Side-chain preferences of a nanobody designed against ribosomal protein bS16

The starting design is a 119-residue nanobody that sits against a mostly helical surface of bS16, a protein of the bacterial small ribosomal subunit. All structures here are predicted, and the binding outcomes are computed from them rather than measured.

Target sequence: MLMIRLRRGGAKQNPVYRVVVSDSRKDTQADYLDQVGFYNPNVEPPEIRLDLEKVEKWQSQGAGVSETVQSLIRKAQQQP

Starting design: QLQLQESGPGLVKPSETLSLTCTVSGGGRVNTIYLNGWIRQPPGKGLEWIGHIGIGGSTAYEPSLENRVTISVDTSKNQFSLKLSSVTAADTAVYYCARSLGRRSFDHRGQGTLVTVSS

Predicted complex (target, then binder):
Amino acid sequence: MLMIRLRRGGAKQNPVYRVVVSDSRKDTQADYLDQVGFYNPNVEPPEIRLDLEKVEKWQSQGAGVSETVQSLIRKAQQQP
Amino acid sequence: QLQLQESGPGLVKPSETLSLTCTVSGGGRVNTIYLNGWIRQPPGKGLEWIGHIGIGGSTAYEPSLENRVTISVDTSKNQFSLKLSSVTAADTAVYYCARSLGRRSFDHRGQGTLVTVSS
């Protein structure tokens, strides 16, 4: 089952995240099919970059969207 | 081809609730990240944004309307709806359902349906 979810990267004390499409049955650090965004919580305001067209495409093909990514999508859609 | 179609009564009495449904067809789904929303055009005026519903059921409404408006989704019928309570003649307009990936930037809309508020 495919899921759009966060994949941790960056430094241990300053993580950054890729927003990726991956198999939900596998660890988030395993291989992923596509990257649809980026999230950096270490800056103010937090950096949220989402390719909403890619997200919609994968979701229409049956991918789930994790609760954390849903929150990021909502924030991205509120940005001017 | 993606299609949005408004349906509902064209005549509503003052003080009652205006209720419209938008049916999404042609391959589109209401339970995606699209913002599904409503706009209207009163006679002789420009388009007015009413509100939308997005992922996780998150809603946003025009501040002047928010105490009277509810937007909801029925995924089993692939529909979303508008309820506008306590209507007056000022709510007479052509109502359009619409969807977009971005805030208040609706790229796809239906043909519109006239709703008249009258005794």
């Amino acid at each position: 089952m495919l899921m759009i979810r966060l994949r941790r990267g960056g430094a241990k004390q300053n993580p950054v995240y890729r927003v990726v499409v991956s198999d939900s049955r596998k660890d988030t650090q395993a291989d992923y099919l596509d990257q649809v965004g980026f999230y950096n919580p270490n800056v103010e305001p937090p950096e949220i970059r989402l390719d909403l067209e890619k997200v919609e495409k994968w979701q229409s093909q049956g991918a789930g969207v994790s609760e954390t990514v849903q929150s990021l999508i909502r924030k991205a859609q509120q940005q001017p | 081809q993606l299609q949005l179609q408004e349906s509902g009564p064209g005549l509503v009495k003052p003080s009652e609730t205006l209720s419209l449904t938008c049916t999404v067809s042609g391959g589109g789904r209401v339970n995606t990240i699209y913002l599904n929303g409503w706009i209207r055009q009163p006679p002789g005026k420009g388009l007015e944004w009413i509100g939308h519903i997005g992922i996780g059921g998150s809603t946003a409404y025009e501040p002047s309307l928010e105490n009277r408006v509810t937007i909801s989704v029925d995924t089993s019928k692939n529909q979303f709806s508008l309820k506008l309570s306590s209507v007056t003649a000022a709510d007479t307009a052509v109502y359009y359902c619409a969807r977009s990936l971005g805030r208040r930037s609706f790229d796809h809309r239906g043909q519109g349906t006239l709703v008249t508020v009258s005794s």

Numbering is sequential along each chain and follows no antibody scheme. In the binder's CDR1, Ile33 rests against target Leu52, Val55, Glu56 and Ile73, with backbone hydrogen bonds to Gln59 and Gln77. Its neighbours Thr32, Tyr34 and Leu35 meet target Gln59, Glu56 and Gln77, respectively. In CDR2, Ile55 lies against target Gln70 and Ile73, and Ser58 against target Arg74. In CDR3, Leu101 contacts target Leu52, Glu53 and Glu56 and makes a backbone hydrogen bond to Gln77. Each mutant is compared with the parent sequence, meaning the best design up to that point.

1. In this model, Leu35 to Tyr in CDR1 appears to leave the binder far worse at binding the target. Leucine lies against target Gln77, whereas the mutant cannot be placed with confidence. The larger aromatic side chain may not fit there, and leucine is kept.

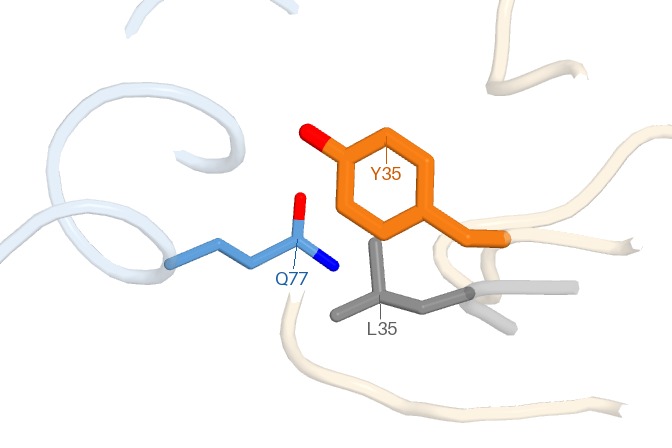
Leu35 to Tyr beside target Gln77, with the old side chain gray, the new one orange and target residues blue. The close-ups each come from a single predicted structure, whose polar contacts are dashed; some don't hold up in repeat predictions, and the text doesn't count them.

2. If we introduce Ser58 to Gln in CDR2, the prediction is looser binding. Serine touches target Arg74, and no reliable arrangement emerges with glutamine. Crowding by the longer side chain is a possible cause. Serine stays.

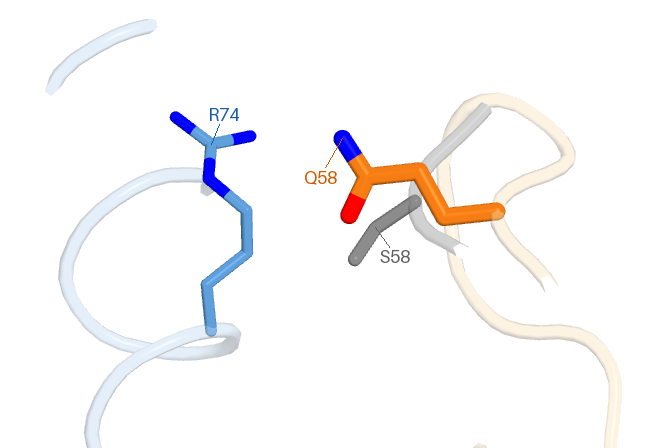
Ser58 to Gln beside target Arg74.

3. Against the parent sequence, the computed effect of Ile55 to Ala in CDR2 is strongly negative for binding. Isoleucine covers target Gln70 and Ile73, while the mutant's placement is uncertain. A lone methyl group probably buries too little of this helix, and isoleucine is retained.

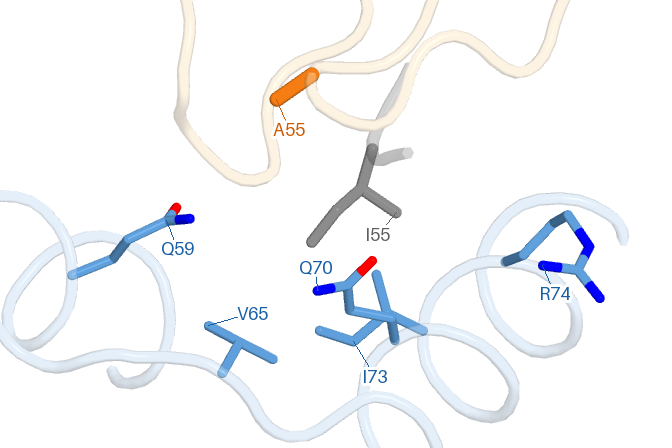
Ile55 to Ala, laid onto the parent's pose, with target Val65, Gln70, Ile73 and Arg74.

4. Predicted binding improves after Leu101 to Phe in CDR3. The residue keeps its contact with target Leu52 and its backbone hydrogen bond to Gln77, but trades packing against Glu53 and Glu56 for Leu50, Ala76 and Gln77. These less charged surroundings plausibly suit a hydrophobic ring. Binder Tyr34 also reaches target Leu52, and binder Arg99 gains a salt bridge with target Glu56. Phe101 enters the parent sequence.

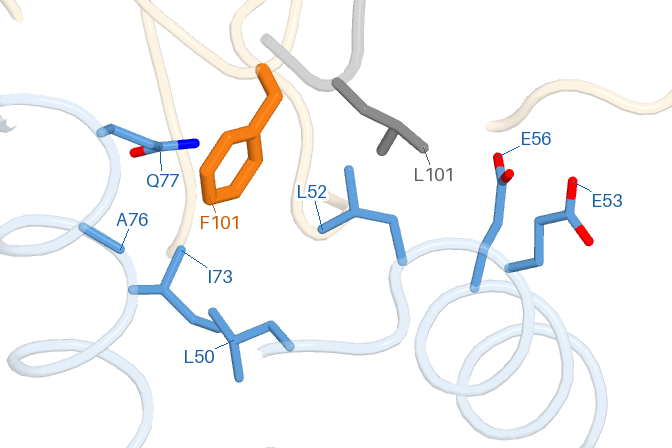
Leu101 to Phe among target Leu50, Leu52, Glu53, Glu56, Ala76 and Gln77.

5. For Ile33 to Pro in CDR1, modelled binding is lower. Proline still meets target Leu52, Val55 and Ile73 and adds Glu56, but loses Leu50 and the backbone hydrogen bond to Gln59. Proline lacks an amide hydrogen and constrains the backbone, either of which could explain the lost bond. Isoleucine stays.

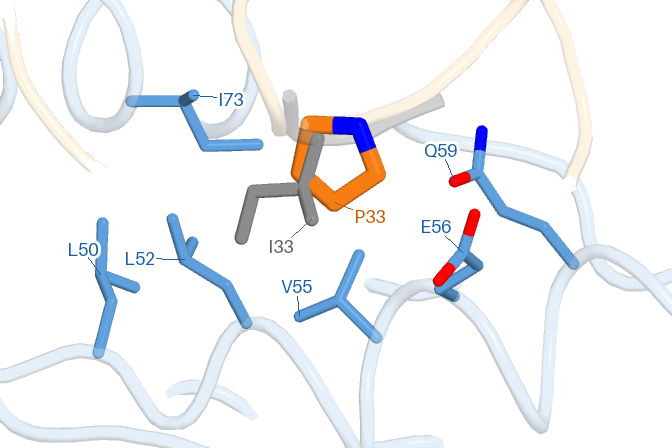
Ile33 to Pro among target Leu50, Leu52, Val55, Gln59 and Ile73.

6. The Ile33 to Tyr mutant is expected to associate far less readily than the parent sequence. Isoleucine occupies a hydrophobic patch formed by target Leu50, Leu52, Val55 and Ile73, and tyrosine yields no trustworthy complex. Its long, polar-tipped side chain may match the patch poorly, and it is not adopted.

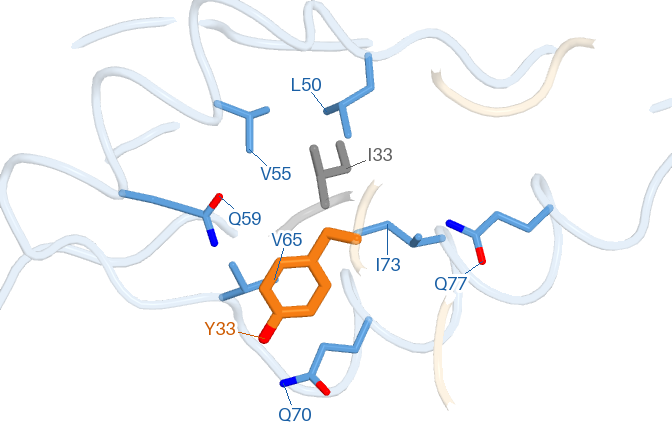
Ile33 to Tyr among target Leu50, Val55, Gln59, Ile73 and Gln77.

7. In this model, Tyr34 to Trp in CDR1 appears to leave the binder no better or worse at binding. Both rings lie against target Leu52 and Glu56. Tryptophan adds a hydrogen bond to Glu56, while binder Phe101 loses its backbone bond to target Gln77, so the changes may cancel. Tyrosine remains.

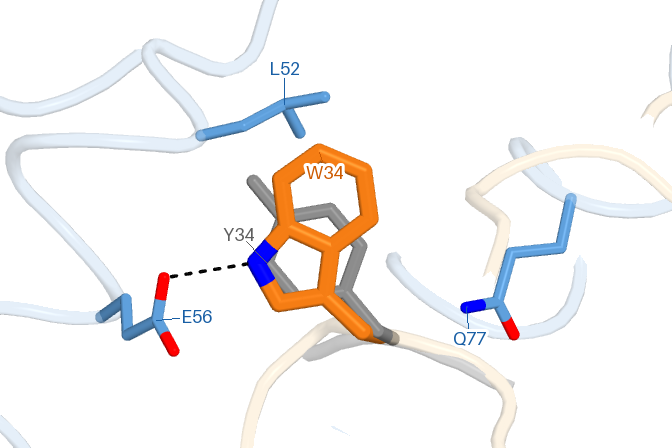
Tyr34 to Trp with target Leu52, Glu56 and Gln77.

8. If we introduce Gly102 to His in CDR3, we see tighter predicted binding. Glycine only grazes target Gln77, whereas histidine hydrogen-bonds to the backbone of target Gln79, just beyond the helix. Binder Ser58 and Arg103 gain contacts with target Arg74 and Gln78, respectively. These additions seem to outweigh binder Phe101's loss of its contact with target Leu50 and its backbone bond to Gln77. His102 is carried forward.

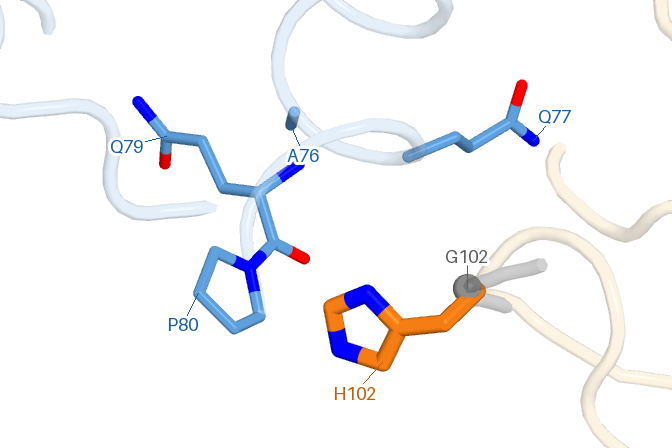
Gly102 to His near target Ala76, Gln77, Gln79 and Pro80.

9. Relative to the parent sequence, the computed outcome of Arg99 to Lys in CDR3 is negative for binding. Arginine forms a salt bridge with target Glu56, but lysine finds no lasting partner. Since both are positive, arginine's reach and broad guanidinium group probably make the difference. Arginine is kept.

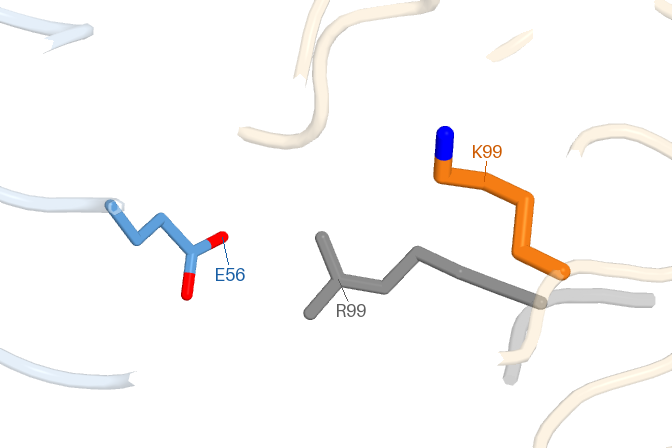
Arg99 to Lys with target Glu56.

10. Modelled binding deteriorates after Leu35 to Asn. Leucine rests on target Gln77, which the shorter, polar asparagine scarcely reaches. Together with the tyrosine mutant, this suggests a preference for a medium-sized nonpolar side chain. Leucine again stays.

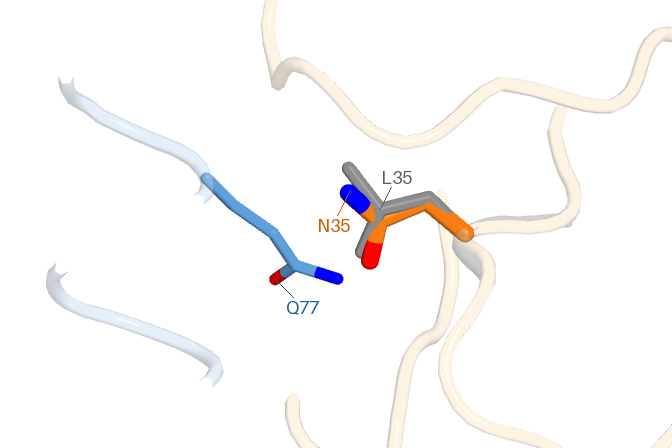
Leu35 to Asn beside target Gln77.

11. For Gly27 to Pro in CDR1, predicted binding is steady. Neither residue engages the target consistently, and glycine is retained. Binder Ser58 loses contact with target Arg74, as it does in the previous two mutants, so that loss alone is unlikely to explain their decline.

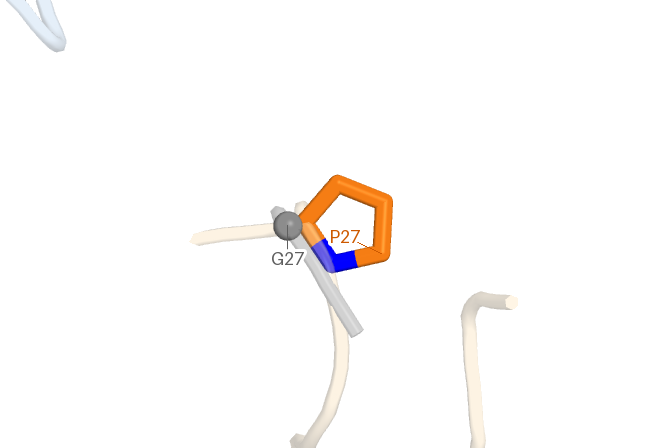
Gly27 to Pro, with no target residue near enough to draw.

12. The Tyr34 to Arg mutant is expected to associate less readily than the parent sequence. Arginine gains a salt bridge with target Glu56 but leaves Leu52, and binder Arg99 loses its own bridge to Glu56. Binder Phe101 also exchanges target Ala76 and Gln77 for Glu53. The new charge appears to displace an existing pairing at a cost in packing, and it is not kept.

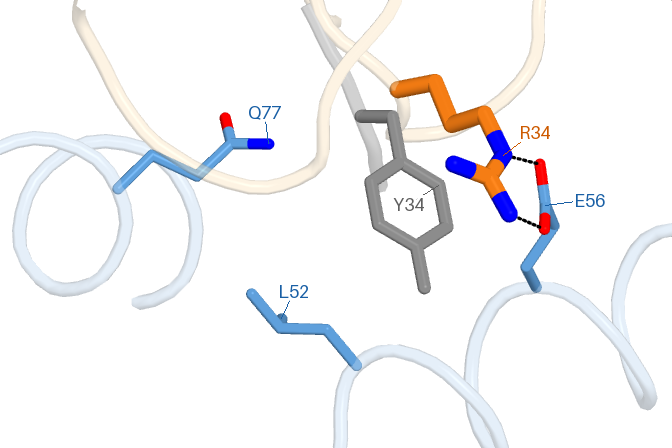
Tyr34 to Arg with target Leu52, Glu56 and Gln77.

13. In this model, Gly28 to His in CDR1 appears to leave the binder better at binding the target. Both residues merely brush target Glu56, so direct contact does not explain the gain. Elsewhere, binder Asn31 and Tyr34 gain hydrogen bonds to target Gln59 and Glu56, respectively, and binder Ile55 trades target Val65 for Arg74. Binder Ile33 loses target Leu52 and its backbone bond to Gln59. Replacing a flexible glycine may reseat the loop. His28 joins the parent sequence.

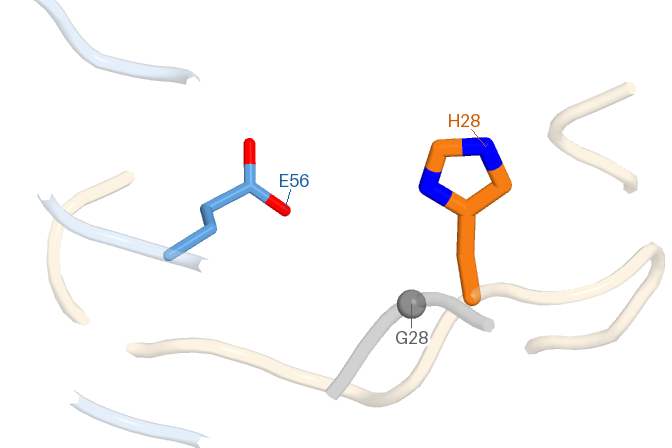
Gly28 to His near target Glu56.

14. If we introduce Ile33 to Tyr into this parent sequence, the prediction is much looser binding. Tyrosine preserves the contacts with target Val55, Ile73 and Gln77 and adds Gln59 and Val65. Although hydrogen bonds form nearby, binder Tyr34 and Phe101 lose packing against target Glu56 and Ile73, respectively, and binder Ile55 loses its backbone bond to target Arg74. The bulky ring probably unsettles its neighbours, and isoleucine stays.

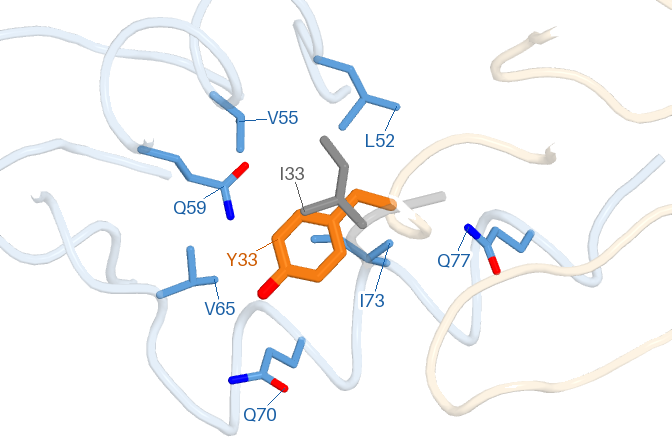
Ile33 to Tyr among target Val55, Gln59, Val65, Ile73 and Gln77.

15. Against the parent sequence, the computed outcome of His102 to Arg is flat for binding. Histidine now hydrogen-bonds to the target backbone at Ala76 and Gln79, and arginine keeps the bond to Ala76. A donor that reaches this stretch of backbone may be sufficient. Histidine remains.

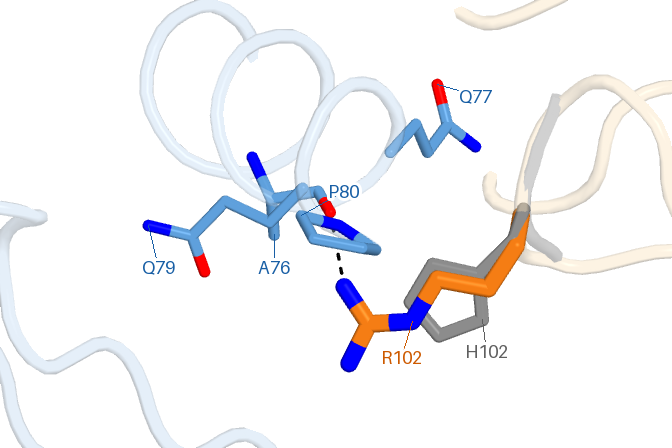
His102 to Arg near target Ala76, Gln77, Gln79 and Pro80.

16. Predicted binding deteriorates sharply after Tyr34 to Trp in the current parent sequence. Tryptophan still touches target Glu56 but loses tyrosine's hydrogen bond to it and the contact with Leu52. Binder Ile33 regains contacts, yet Asn31 loses its bond to target Gln59 and Ile55 parts from target Arg74. Because this substitution is neutral in mutant 7, the interface formed with His102 and His28 seems less tolerant of a larger ring. Tyrosine is kept.

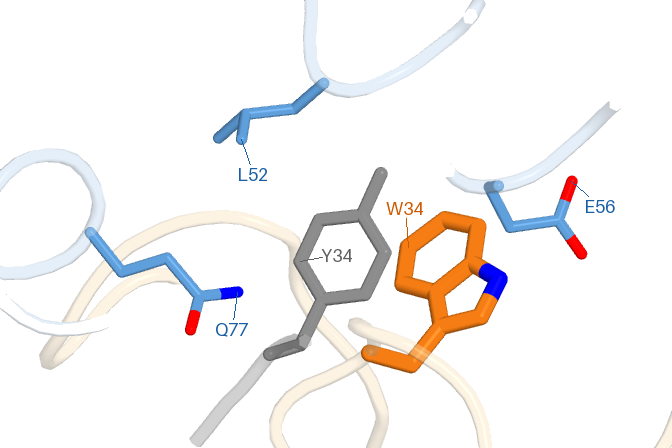
Tyr34 to Trp beside target Leu52, Glu56 and Gln77.

The best design overall is mutant 13, which combines Leu101 to Phe, Gly102 to His and Gly28 to His. It is predicted to bind far better than the starting design, and its interface is modelled with confidence.

Final design: QLQLQESGPGLVKPSETLSLTCTVSGGHRVNTIYLNGWIRQPPGKGLEWIGHIGIGGSTAYEPSLENRVTISVDTSKNQFSLKLSSVTAADTAVYYCARSFHRRSFDHRGQGTLVTVSS

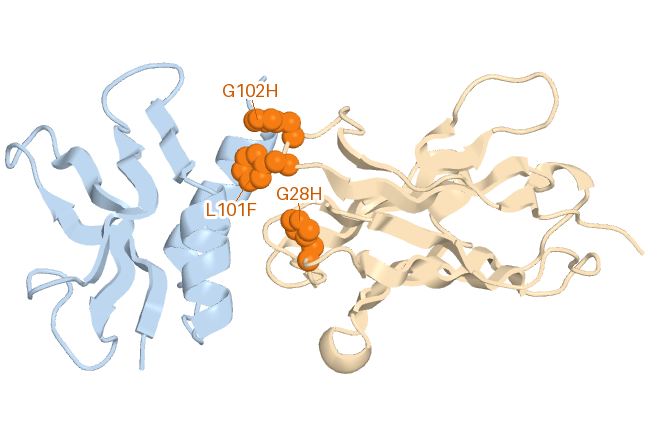
The final complex, with the target pale blue, the binder pale orange and the side chains that differ from the start as orange spheres.

For this target, the predictions favor well-fitted hydrophobic side chains against the helices. Binder position 33 prefers isoleucine against target Val55 and Ile73, and position 55 prefers isoleucine against target Gln70, Ile73 and Arg74. Leucine suits position 35 beside target Gln77, and phenylalanine suits position 101 across target Leu52, Ile73, Ala76 and Gln77.

Around this core, the predictions favor tyrosine at binder position 34 for target Leu52 and Glu56, a donor such as histidine or arginine at 102 for the target backbone, and histidine at 28, probably for an indirect effect. Arginine is preferred to lysine at 99, although its salt bridge is not among the final contacts. The substitutions to avoid, on these predictions, are proline or tyrosine at 33, arginine or (in the final setting) tryptophan at 34, tyrosine or asparagine at 35, alanine at 55 and glutamine at 58.